Target, a bacterial cytoplasmic protein: MQGRIIFLLEEPSMRVLLDDWLPRLFPGWVDGQHFQCVPHEGKSDLDRSIPRKLAAWRIPGDRFVIVRDNDNADCIDLKARLRVLCVQSGRPETLIRLACQELESWYLGDLAALAAAFDQPKADTPAHRKRFAQPDDWQKPSVEVKRLVPAFQKNSGARAMARHLQPENNQSKSLQVFVAGVRHMAAGMGYQEVLN

Starting antibody Fv: VH: QVQLQQSGPRLVRPSQTLSLTCAISGDSVSNTAAGWSWIRQSPSRGLEWLGRTYYLTRWYNDYAVSVKSRITVNPDTSRNQFTLQLNSVTPEDTALYYCARGDLSDNDFAFEYWGQGTLVTVSS VL: QSALTQPASVSGSPGQSITISCTGTSSMTRRLVLATWYQQHPDKAPKVLLYYASIRASGVSSRFSGSKSGNTASLTISGLQAEDQADYHCSSRASEDSGVFGGGTKLTVL

Predicted complex (target, then binder):
């Protein structure tokens, strides 16, 4: 019996995104069977949950991915601190992935998806592609997404983006690192690598 | 299994470009789980990581600050190899050069696979 | 000057235990959870012994063990044997996109 990937997520909007987006990245994946997303109420809640869940989790083959915002922290120190928690909890192999600097940088990295998700063609212009060529460098990508799409809200926006977001040509390096890490973990668990 | 085979000149004159190639067997240079690095070793500096190339959905490069202005690491997917070019060399660039593979999905500066090493002397 | 400091040399007799330290700056206290240890025999490439400060690589003898305390990672070799005579290197992450090695330690088996 193959295990699942358990995503420990800092915020509810990450769950809203991943629940619908993961089956598009991995055709045939089913919530509860191949993956499970566990949202949290922010950084403090996630930090308390990590040692509890990792140490007490006894389902054979299940592996963990932690996802949170970098939120303009020193990303090396933040990843190292979370790694200490994972090692102390008996799961040193746990994948730690940061959205830099917020989840919305992944949306800025795919302006075509943002424009399509909100029927806002003006969000995706050559000028905007140039301005947001390095979405991970923006301190408040959520402000920039709201400026491009005034109707954007965190949870409903994540749901809309889950239907359109694509890793191909996404300008966010943190999104690319997330996708590559999950694909590698899935392959190591015996899931076949998806062609394309 | 994964093997890294190095090639390139062993003597380079000051101010020229040092050029080395690392051929990969048992893996692909475009493997999204792998990072492809160059590391050098000298008696005075020990082991020194220089730079890498890796593929996610596009190619990325990272370079050590000490050589960033002079270094290029390029993949070659058609030959399944990657190269080092280090411009404007001086005698301080004399070292044993290694290529190495790290695992991007883990501690990506831990290198499990190494080439055989190439001693490059920079001298007139 | 490397950000990771190792003693230049250490020695021991067969059967003894020895410990090699790898000390970072104070800013590296958490990062040393990522410490990697290598063994390097003459004219050979480095070989991974441990990663994540304490996890043995596949096929590595249980005589090699590792730990981390504060800003110091330690490699311990128990039951020292003649073939353990080699150079030993530690490494860790220096930044988001770079790594660093210690200066190396020459182990002599007396």
């Amino acid at each position: 019996m193959q295990g699942r990937i358990i995503f420990l997520l800092e915020e509810p909007s990450m769950r809203v995104l991943l629940d619908d987006w993961l089956p598009r990245l991995f055709p045939g994946w089913v919530d509860g069977q191949h993956f499970q997303c566990v949202p949290h109420e922010g950084k403090s809640d996630l930090d308390r949950s990590i040692p509890r869940k990792l140490a007490a989790w006894r389902i054979p083959g299940d592996r963990f991915v932690i996802v949170r915002d970098n939120d303009n922290a020193d990303c090396i120190d933040l990843k190292a601190r979370l790694r200490v928690l994972c090692v102390q909890s008996g799961r040193p192999e746990t994948l730690i992935r940061l959205a830099c600097q917020e989840l919305e940088s992944w949306y800025l990295g795919d302006l075509a998806a943002l424009a399509a998700a909100f029927d806002q063609p003006k969000a995706d212009t050559p000028a905007h592609r140039k301005r947001f060529a390095q979405p991970d460098d923006w301190q408040k990508p959520s402000v920039e997404v709201k400026r491009l799409v005034p109707a954007f809200q965190k949870n409903s926006g994540a749901r809309a983006m889950a239907r359109h977001l694509q890793p191909e040509n996404n300008q966010s390096k943190s999104l690319q690192v997330f996708v590559a890490g999950v694909r590698h973990m899935a392959a190591g668990m015996g899931y076949q690598e998806v062609l394309n | 299994q994964v093997q890294l085979q190095q090639s390139g000149p062993r003597l380079v004159r000051p101010s020229q470009t040092l050029s080395l190639t690392c051929a990969i067997s048992g893996d692909s240079v475009s493997n999204t789980a792998a990072g492809w690095s160059w590391i050098r070793q000298s008696p005075s500096r020990g082991l020194e990581w220089l730079g890498r190339t890796y593929y996610l959905t596009r190619w990325y490069n990272d370079y050590a600050v000490s050589v960033k202005s002079r270094i290029t690491v390029n993949p070659d997917t058609s030959r399944n190899q990657f190269t080092l070019q280090l411009n404007s060399v001086t005698p301080e660039d004399t070292a044993l050069y290694y290529c190495a593979r790290g695992d991007l999905s883990d501690n990506d500066f831990a290198f499990e696979y190494w080439g055989q090493g190439t001693l490059v002397t920079v001298s007139s | 000057q490397s950000a990771l400091t190792q003693p230049a040399s250490v020695s021991g007799s067969p059967g003894q235990s020895i410990t090699i330290s790898c000390t970072g700056t104070s800013s590296m206290t958490r990062r040393l959870v990522l410490a990697t240890w290598y063994q390097q025999h003459p004219d050979k490439a480095p070989k991974v012994l441990l990663y994540y400060a304490s996890i043995r690589a596949s096929g590595v003898s249980s005589r090699f063990s590792g730990s981390k305390s504060g800003n110091t990672a330690s490699l311990t070799i128990s039951g020292l044997q003649a073939e353990d005579q080699a150079d030993y290197h530690c490494s860790s992450r220096a930044s988001e996109d770079s790594g660093v090695f210690g200066g190396g330690t020459k182990l002599t088996v007396l």

Antibody residues carry the prefix HC (heavy chain) or LC (light chain), and unprefixed residues belong to the target. Numbering is sequential along each chain rather than by an antibody scheme.

The site was mostly helical. The light chain met a stretch where hydrophobic I76 and V84 lay among acidic D74 and D77 and basic K79, R81 and R83. The heavy chain met a second stretch bearing K173, Q176 and H184. All structures and binding outcomes here were predicted by computation, not measured.

## Trial 1: LC I55V

Each trial modified the template, meaning the best design so far. The first shortened LC I55 in CDR-L2, which only grazed P92, to valine. With the starting design as the baseline, the mutation greatly raised predicted affinity and was carried forward.

LC V55 rested against both V87 and P92. LC Y52 gained a hydrogen bond to R83 and LC L34 met A80, although HC T57 lost its hydrogen bond to Q176. The smaller branched side chain probably let the loop sit more snugly on this hydrophobic patch.

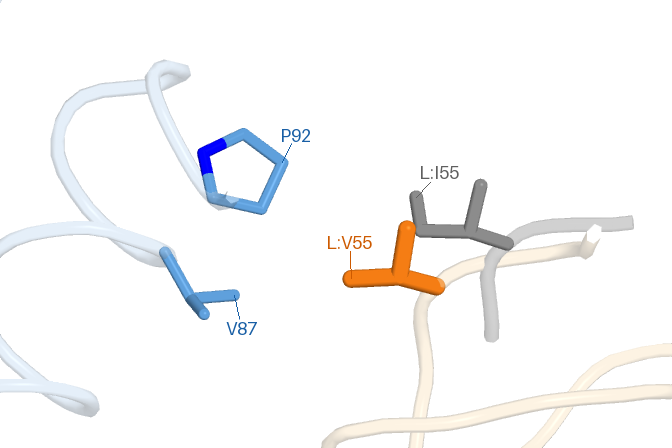
LC I55V beside V87 and P92, with the old side chain gray, the new one orange and target residues blue. The close-ups each come from a single predicted structure, whose polar contacts are dashed; the text counts only contacts that most of the models share.

## Trial 2: HC A33V and HC Y60K

HC A33 in CDR-H1 lay against H184, and HC Y60 in CDR-H2 against K173. The variant was predicted to bind far less avidly than the template and was dropped.

It could not be placed reliably on the target. Valine may have crowded H184, or lysine may have repelled K173, but neither was tested alone.

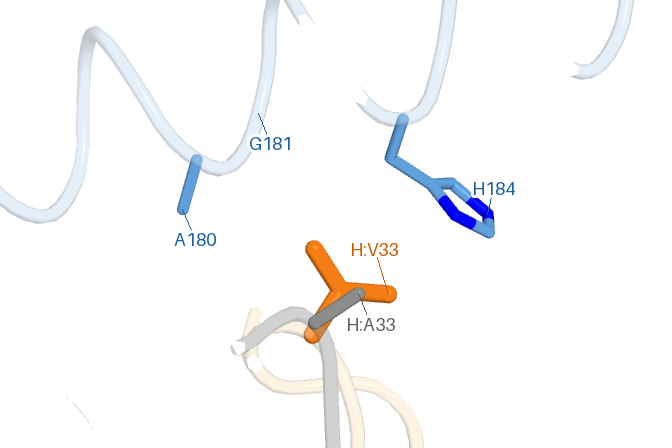
HC A33V with A180, G181 and H184.

## Trial 3: HC S105D and LC V33D

HC S105 in CDR-H3 had no consistent partner, while LC V33 in CDR-L1 touched A80 and V84. The computed verdict was improved binding, and both mutations entered the template.

HC D105 brushed R97, and LC D33 kept the contact with V84. HC T57 and HC Y60 gained hydrogen bonds to Q176. Added negative charge may have suited the nearby arginines, though neither aspartate could be credited separately.

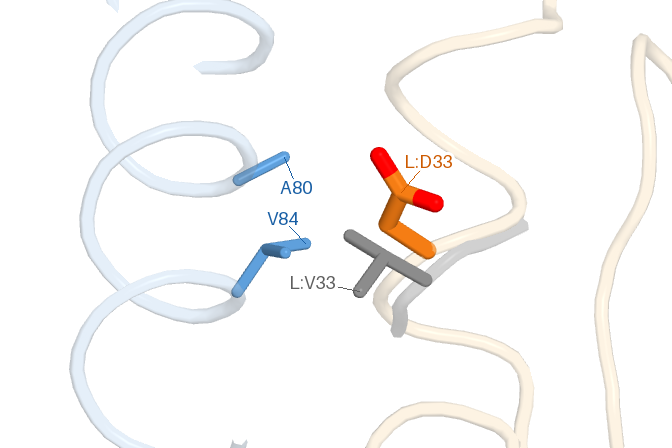
LC V33D with A80 and V84.

## Trial 4: HC L56H and HC Y60H

In CDR-H2, HC L56 leaned on K173 and Q176, while HC Y60 touched K173 and hydrogen-bonded to Q176. With both histidines in place, modelled binding was much weaker, so the template stood.

HC H56 shifted to V177 and A180, and HC H60 kept only the hydrogen bond. HC Y54 also lost its packing against K173, and HC T57 its bond to Q176. The loop had probably depended on cradling the long hydrocarbon stem of that lysine.

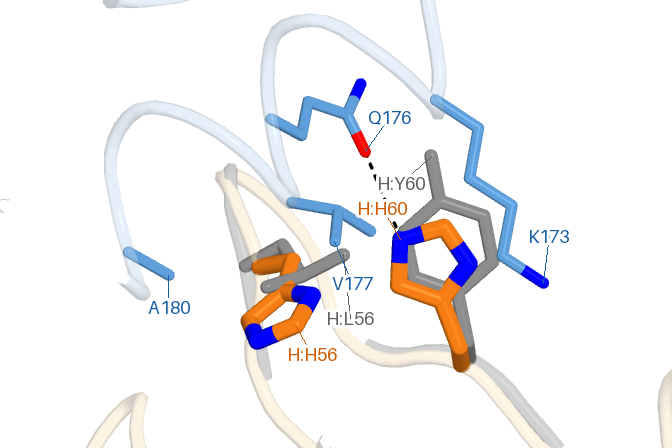
HC L56H and HC Y60H with K173, Q176, V177 and A180.

## Trial 5: LC R30G and LC R93Q

LC R30 in CDR-L1 lay against D77 and the like-charged R81, and LC R93 in CDR-L3 touched I76. The pair kept predicted affinity near the template's level and was not retained.

LC G30 only skimmed D77 and A80, while LC Q93 still met I76. Relief of repulsion may have offset the lost packing, and touching I76 apparently required no positive charge.

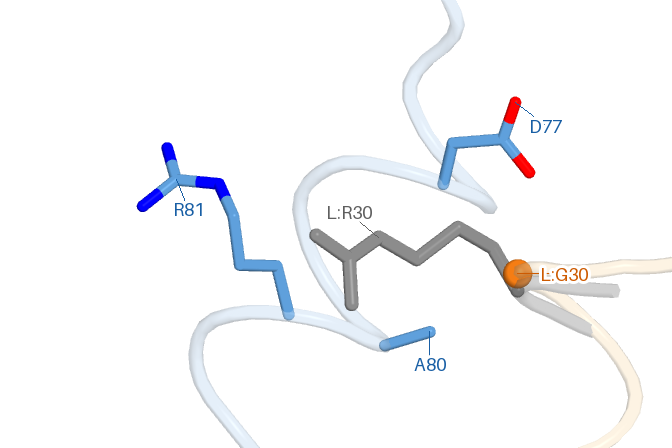
LC R30G with D77, A80 and R81.

## Trial 6: HC T32I and LC E96S

HC T32 in CDR-H1 scarcely reached A180, whereas LC E96 in CDR-L3 rested on C75 and I76. The variant was expected to bind less avidly than the template and was set aside.

HC I32 made contact with A180 and R183, but LC S96 kept just a glancing touch on I76. The shorter serine may have cost more than the isoleucine added.

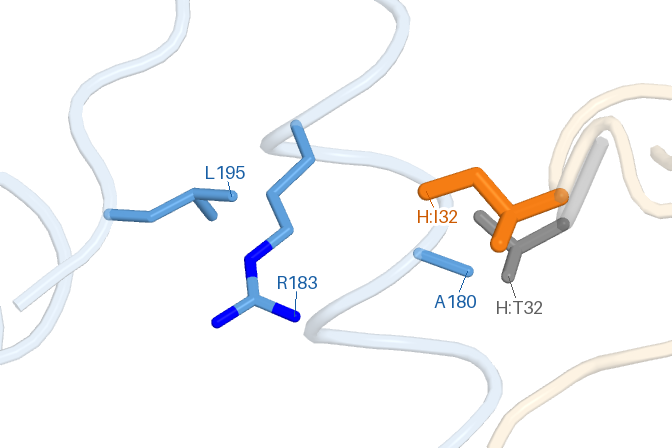
HC T32I with A180, R183 and L195.

## Trial 7: LC R30D and LC R93F

The template still had LC R30 against D77 and R81, and LC R93 against I76. The prediction for this pair was improved binding, and both mutations were carried forward.

LC D30 formed a salt bridge with R81, though it sat close to the like-charged D77. LC F93 met I76, plausibly a better match for a nonpolar ring than for arginine. In CDR-H3, HC D105 gained contact with L95 and a hydrogen bond to H184, and HC D106 gained a salt bridge with K79.

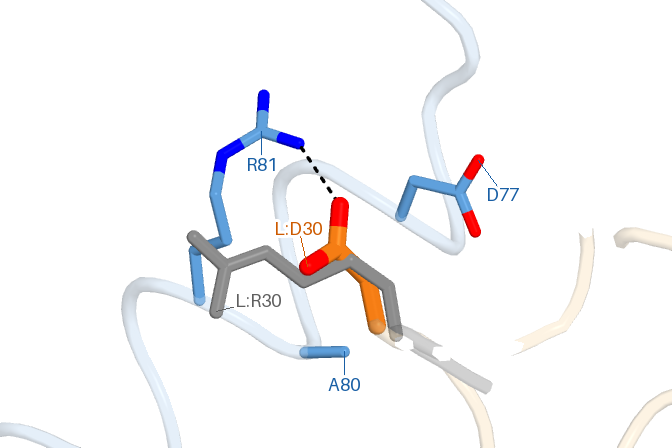
LC R30D with D77, A80 and R81.

## Trial 8: LC D30R and LC G99A

LC D30 touched D77 and paired with R81, while LC G99 in CDR-L3 had no stable target contact. With arginine restored and alanine added, predicted binding was about the same, and the template was kept.

LC R30 touched D77, and LC A99 engaged nothing steadily. The salt bridge to R81 thus seemed dispensable, hinting that LC F93 had mattered more in the previous trial.

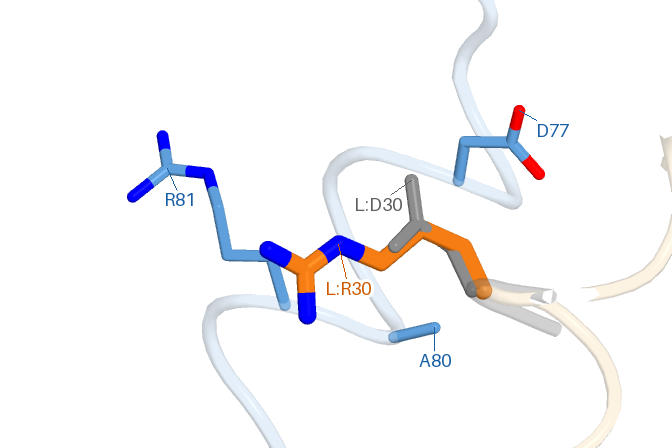
LC D30R with D77, A80 and R81.

## Trial 9: LC L34A and LC F93Y

LC L34 in CDR-L1 nestled among I76, A80 and R83, and LC F93 also touched I76. Relative to the template, these mutations sharply lowered computed affinity and were discarded.

LC A34 hardly reached I76 and A80, while LC Y93 stayed on I76. The heavy chain lost polar links to K79, Q176 and H184. A gap left by leucine was the likeliest cause, although a penalty from the tyrosine hydroxyl could not be excluded.

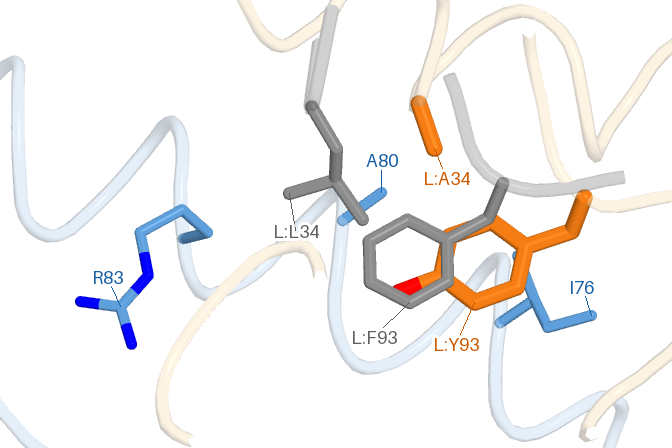
LC L34A and LC F93Y with I76, A80 and R83.

## Trial 10: LC R31N and LC L34D

In CDR-L1, LC R31 formed salt bridges with D74 and D77, and LC L34 covered I76, A80 and R83. The variant was predicted to bind far less avidly, leaving the template unchanged.

No trustworthy binding arrangement emerged. Removing the salt bridges or putting a charge against a largely nonpolar patch could each have been responsible.

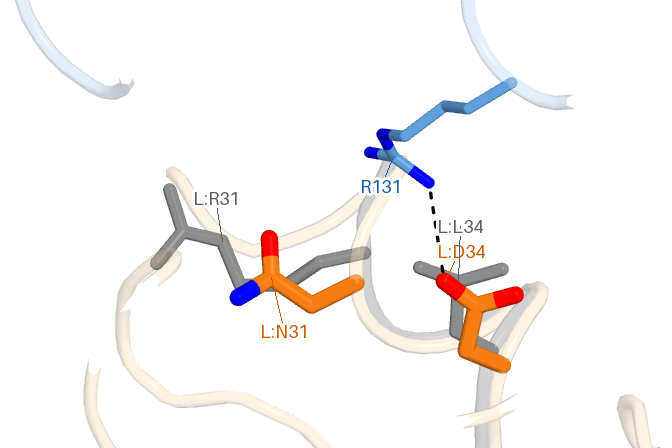
LC L34D and LC R31N with R131, the old binder overlaid on the new pose.

## Trial 11: HC D106N

HC D106 in CDR-H3 formed salt bridges with K79, R83 and R97 and hydrogen-bonded to the I96 backbone. The computed verdict on its neutral counterpart was essentially unchanged binding, so aspartate stayed.

HC N106 hydrogen-bonded to R83. New hydrogen bonds also joined CDR-H1 to H184 and the HC D105 backbone to R97. These may have compensated, and salt bridges often yield little once the cost of removing water from the charges is paid.

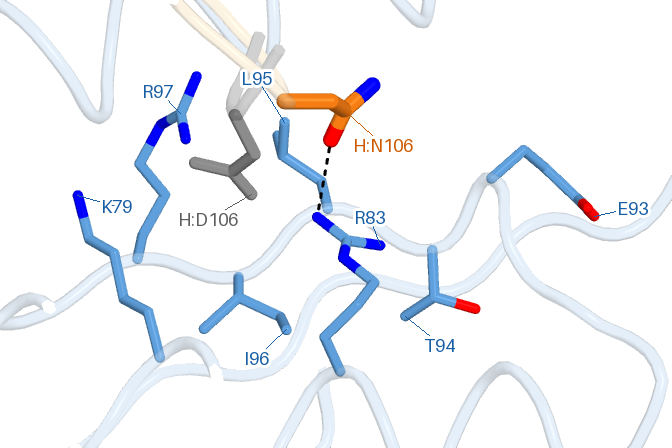
HC D106N with K79, R83, I96, R97 and their neighbors.

## Trial 12: HC L56D and HC D103T

HC L56 lay against K173 and Q176, while HC D103 in CDR-H3 had no regular target partner. With both mutations in place, predicted binding was far weaker than for the template, and neither was kept.

The modelled complex was too uncertain to interpret. As in trial 4, losing the leucine's nonpolar surface may have hurt, but both trials included a second mutation.

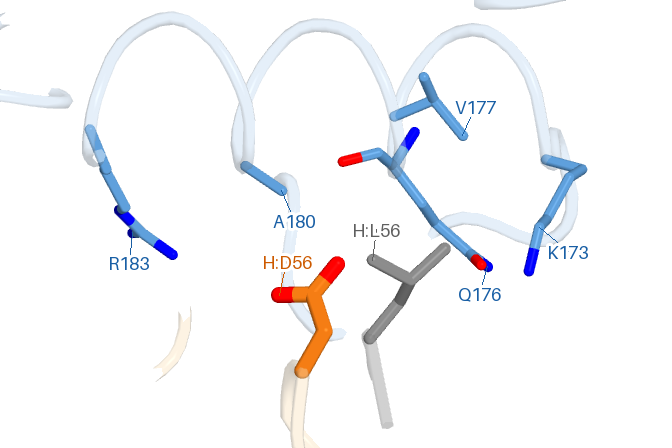
HC L56D with K173, Q176, V177, A180 and R183.

## Trial 13: HC T57L

HC T57 in CDR-H2 touched E168 and Q176, hydrogen-bonding to the latter. Leucine held predicted affinity at about the template's baseline and was not adopted.

HC L57 touched the same residues without the hydrogen bond, suggesting that packing was enough here.

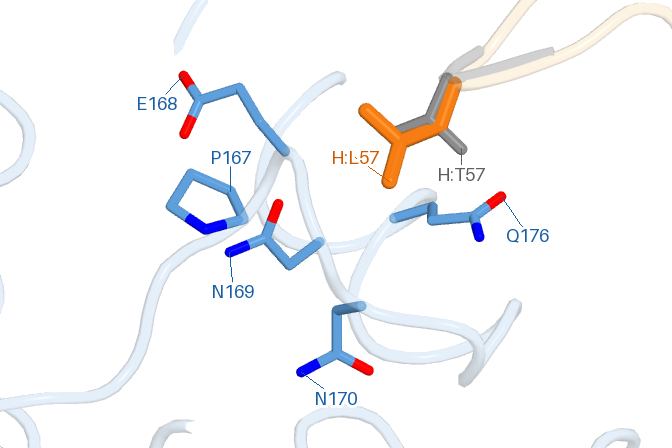
HC T57L with E168, Q176 and their neighbors.

## Trial 14: LC D97E

LC D97 in CDR-L3 formed a salt bridge with K173. The variant was expected to bind about as well as the template, which remained in place.

The longer LC E97 made no persistent target contact, so the bridge probably contributed little.

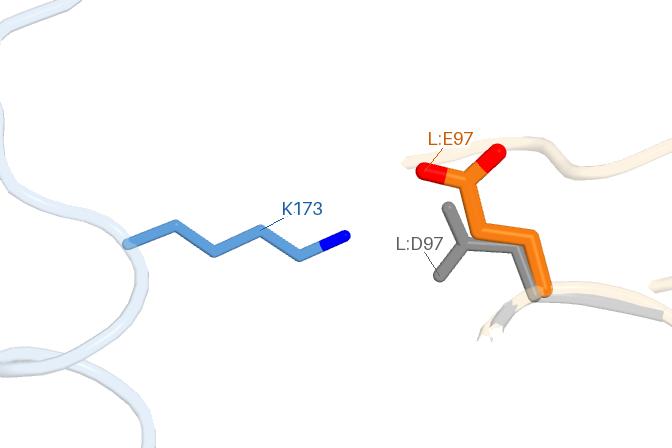
LC D97E with K173.

## Trial 15: LC S27R and LC D30I

In CDR-L1, LC S27 grazed D77, and LC D30 touched D77 and paired with R81. The prediction was weakened binding relative to the template, and the pair was dropped.

LC R27 found no steady partner, while LC I30 lay against D77 and R81. LC L34 lost contact with I76, and HC D105 lost its hydrogen bond to H184. Since the R81 bridge had seemed dispensable, these shifts, or a hydrophobic side chain between two charges, were likelier causes.

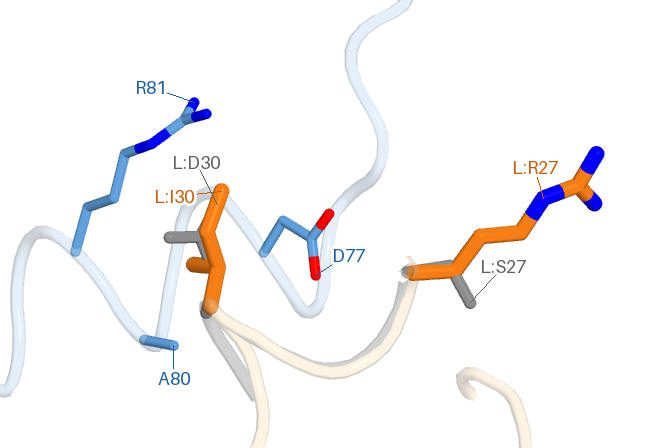
LC D30I and LC S27R with D77, A80 and R81.

## What the predictions favored

The best design came from trial 7 and combined HC S105D with LC R30D, LC V33D, LC I55V and LC R93F. It was predicted to bind far better than the start, with a confidently modelled interface.

Final Fv: VH: QVQLQQSGPRLVRPSQTLSLTCAISGDSVSNTAAGWSWIRQSPSRGLEWLGRTYYLTRWYNDYAVSVKSRITVNPDTSRNQFTLQLNSVTPEDTALYYCARGDLDDNDFAFEYWGQGTLVTVSS VL: QSALTQPASVSGSPGQSITISCTGTSSMTDRLDLATWYQQHPDKAPKVLLYYASVRASGVSSRFSGSKSGNTASLTISGLQAEDQADYHCSSFASEDSGVFGGGTKLTVL

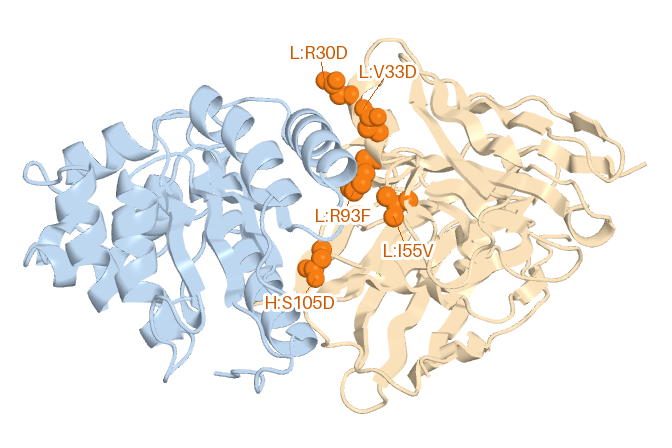
The final complex, with the target pale blue, the antibody pale orange and mutated side chains as orange spheres.

On the light chain, the predictions favored well-fitted nonpolar side chains: compact LC V55 against V87 and P92, LC L34 among I76, A80 and R83, and probably aromatic LC F93 on I76. Only the valine's benefit was isolated. Beside them, basic LC R31 complemented D74 and D77, and the long LC E96 reached C75.

On the heavy chain, they favored leucine and tyrosine around K173 and Q176 (HC L56 and HC Y60), small HC A33 against H184, and acidic or polar CDR-H3 residues facing K79, R83 and R97. HC T57, HC D106 and LC D97 each tolerated a substitution that removed polar contacts.

The changes to avoid, judging from paired mutations, were shrinking or charging LC L34 and placing histidine or charged residues at HC 56 and HC 60. Overall, predicted affinity seemed to depend more on snug packing than on any single salt bridge.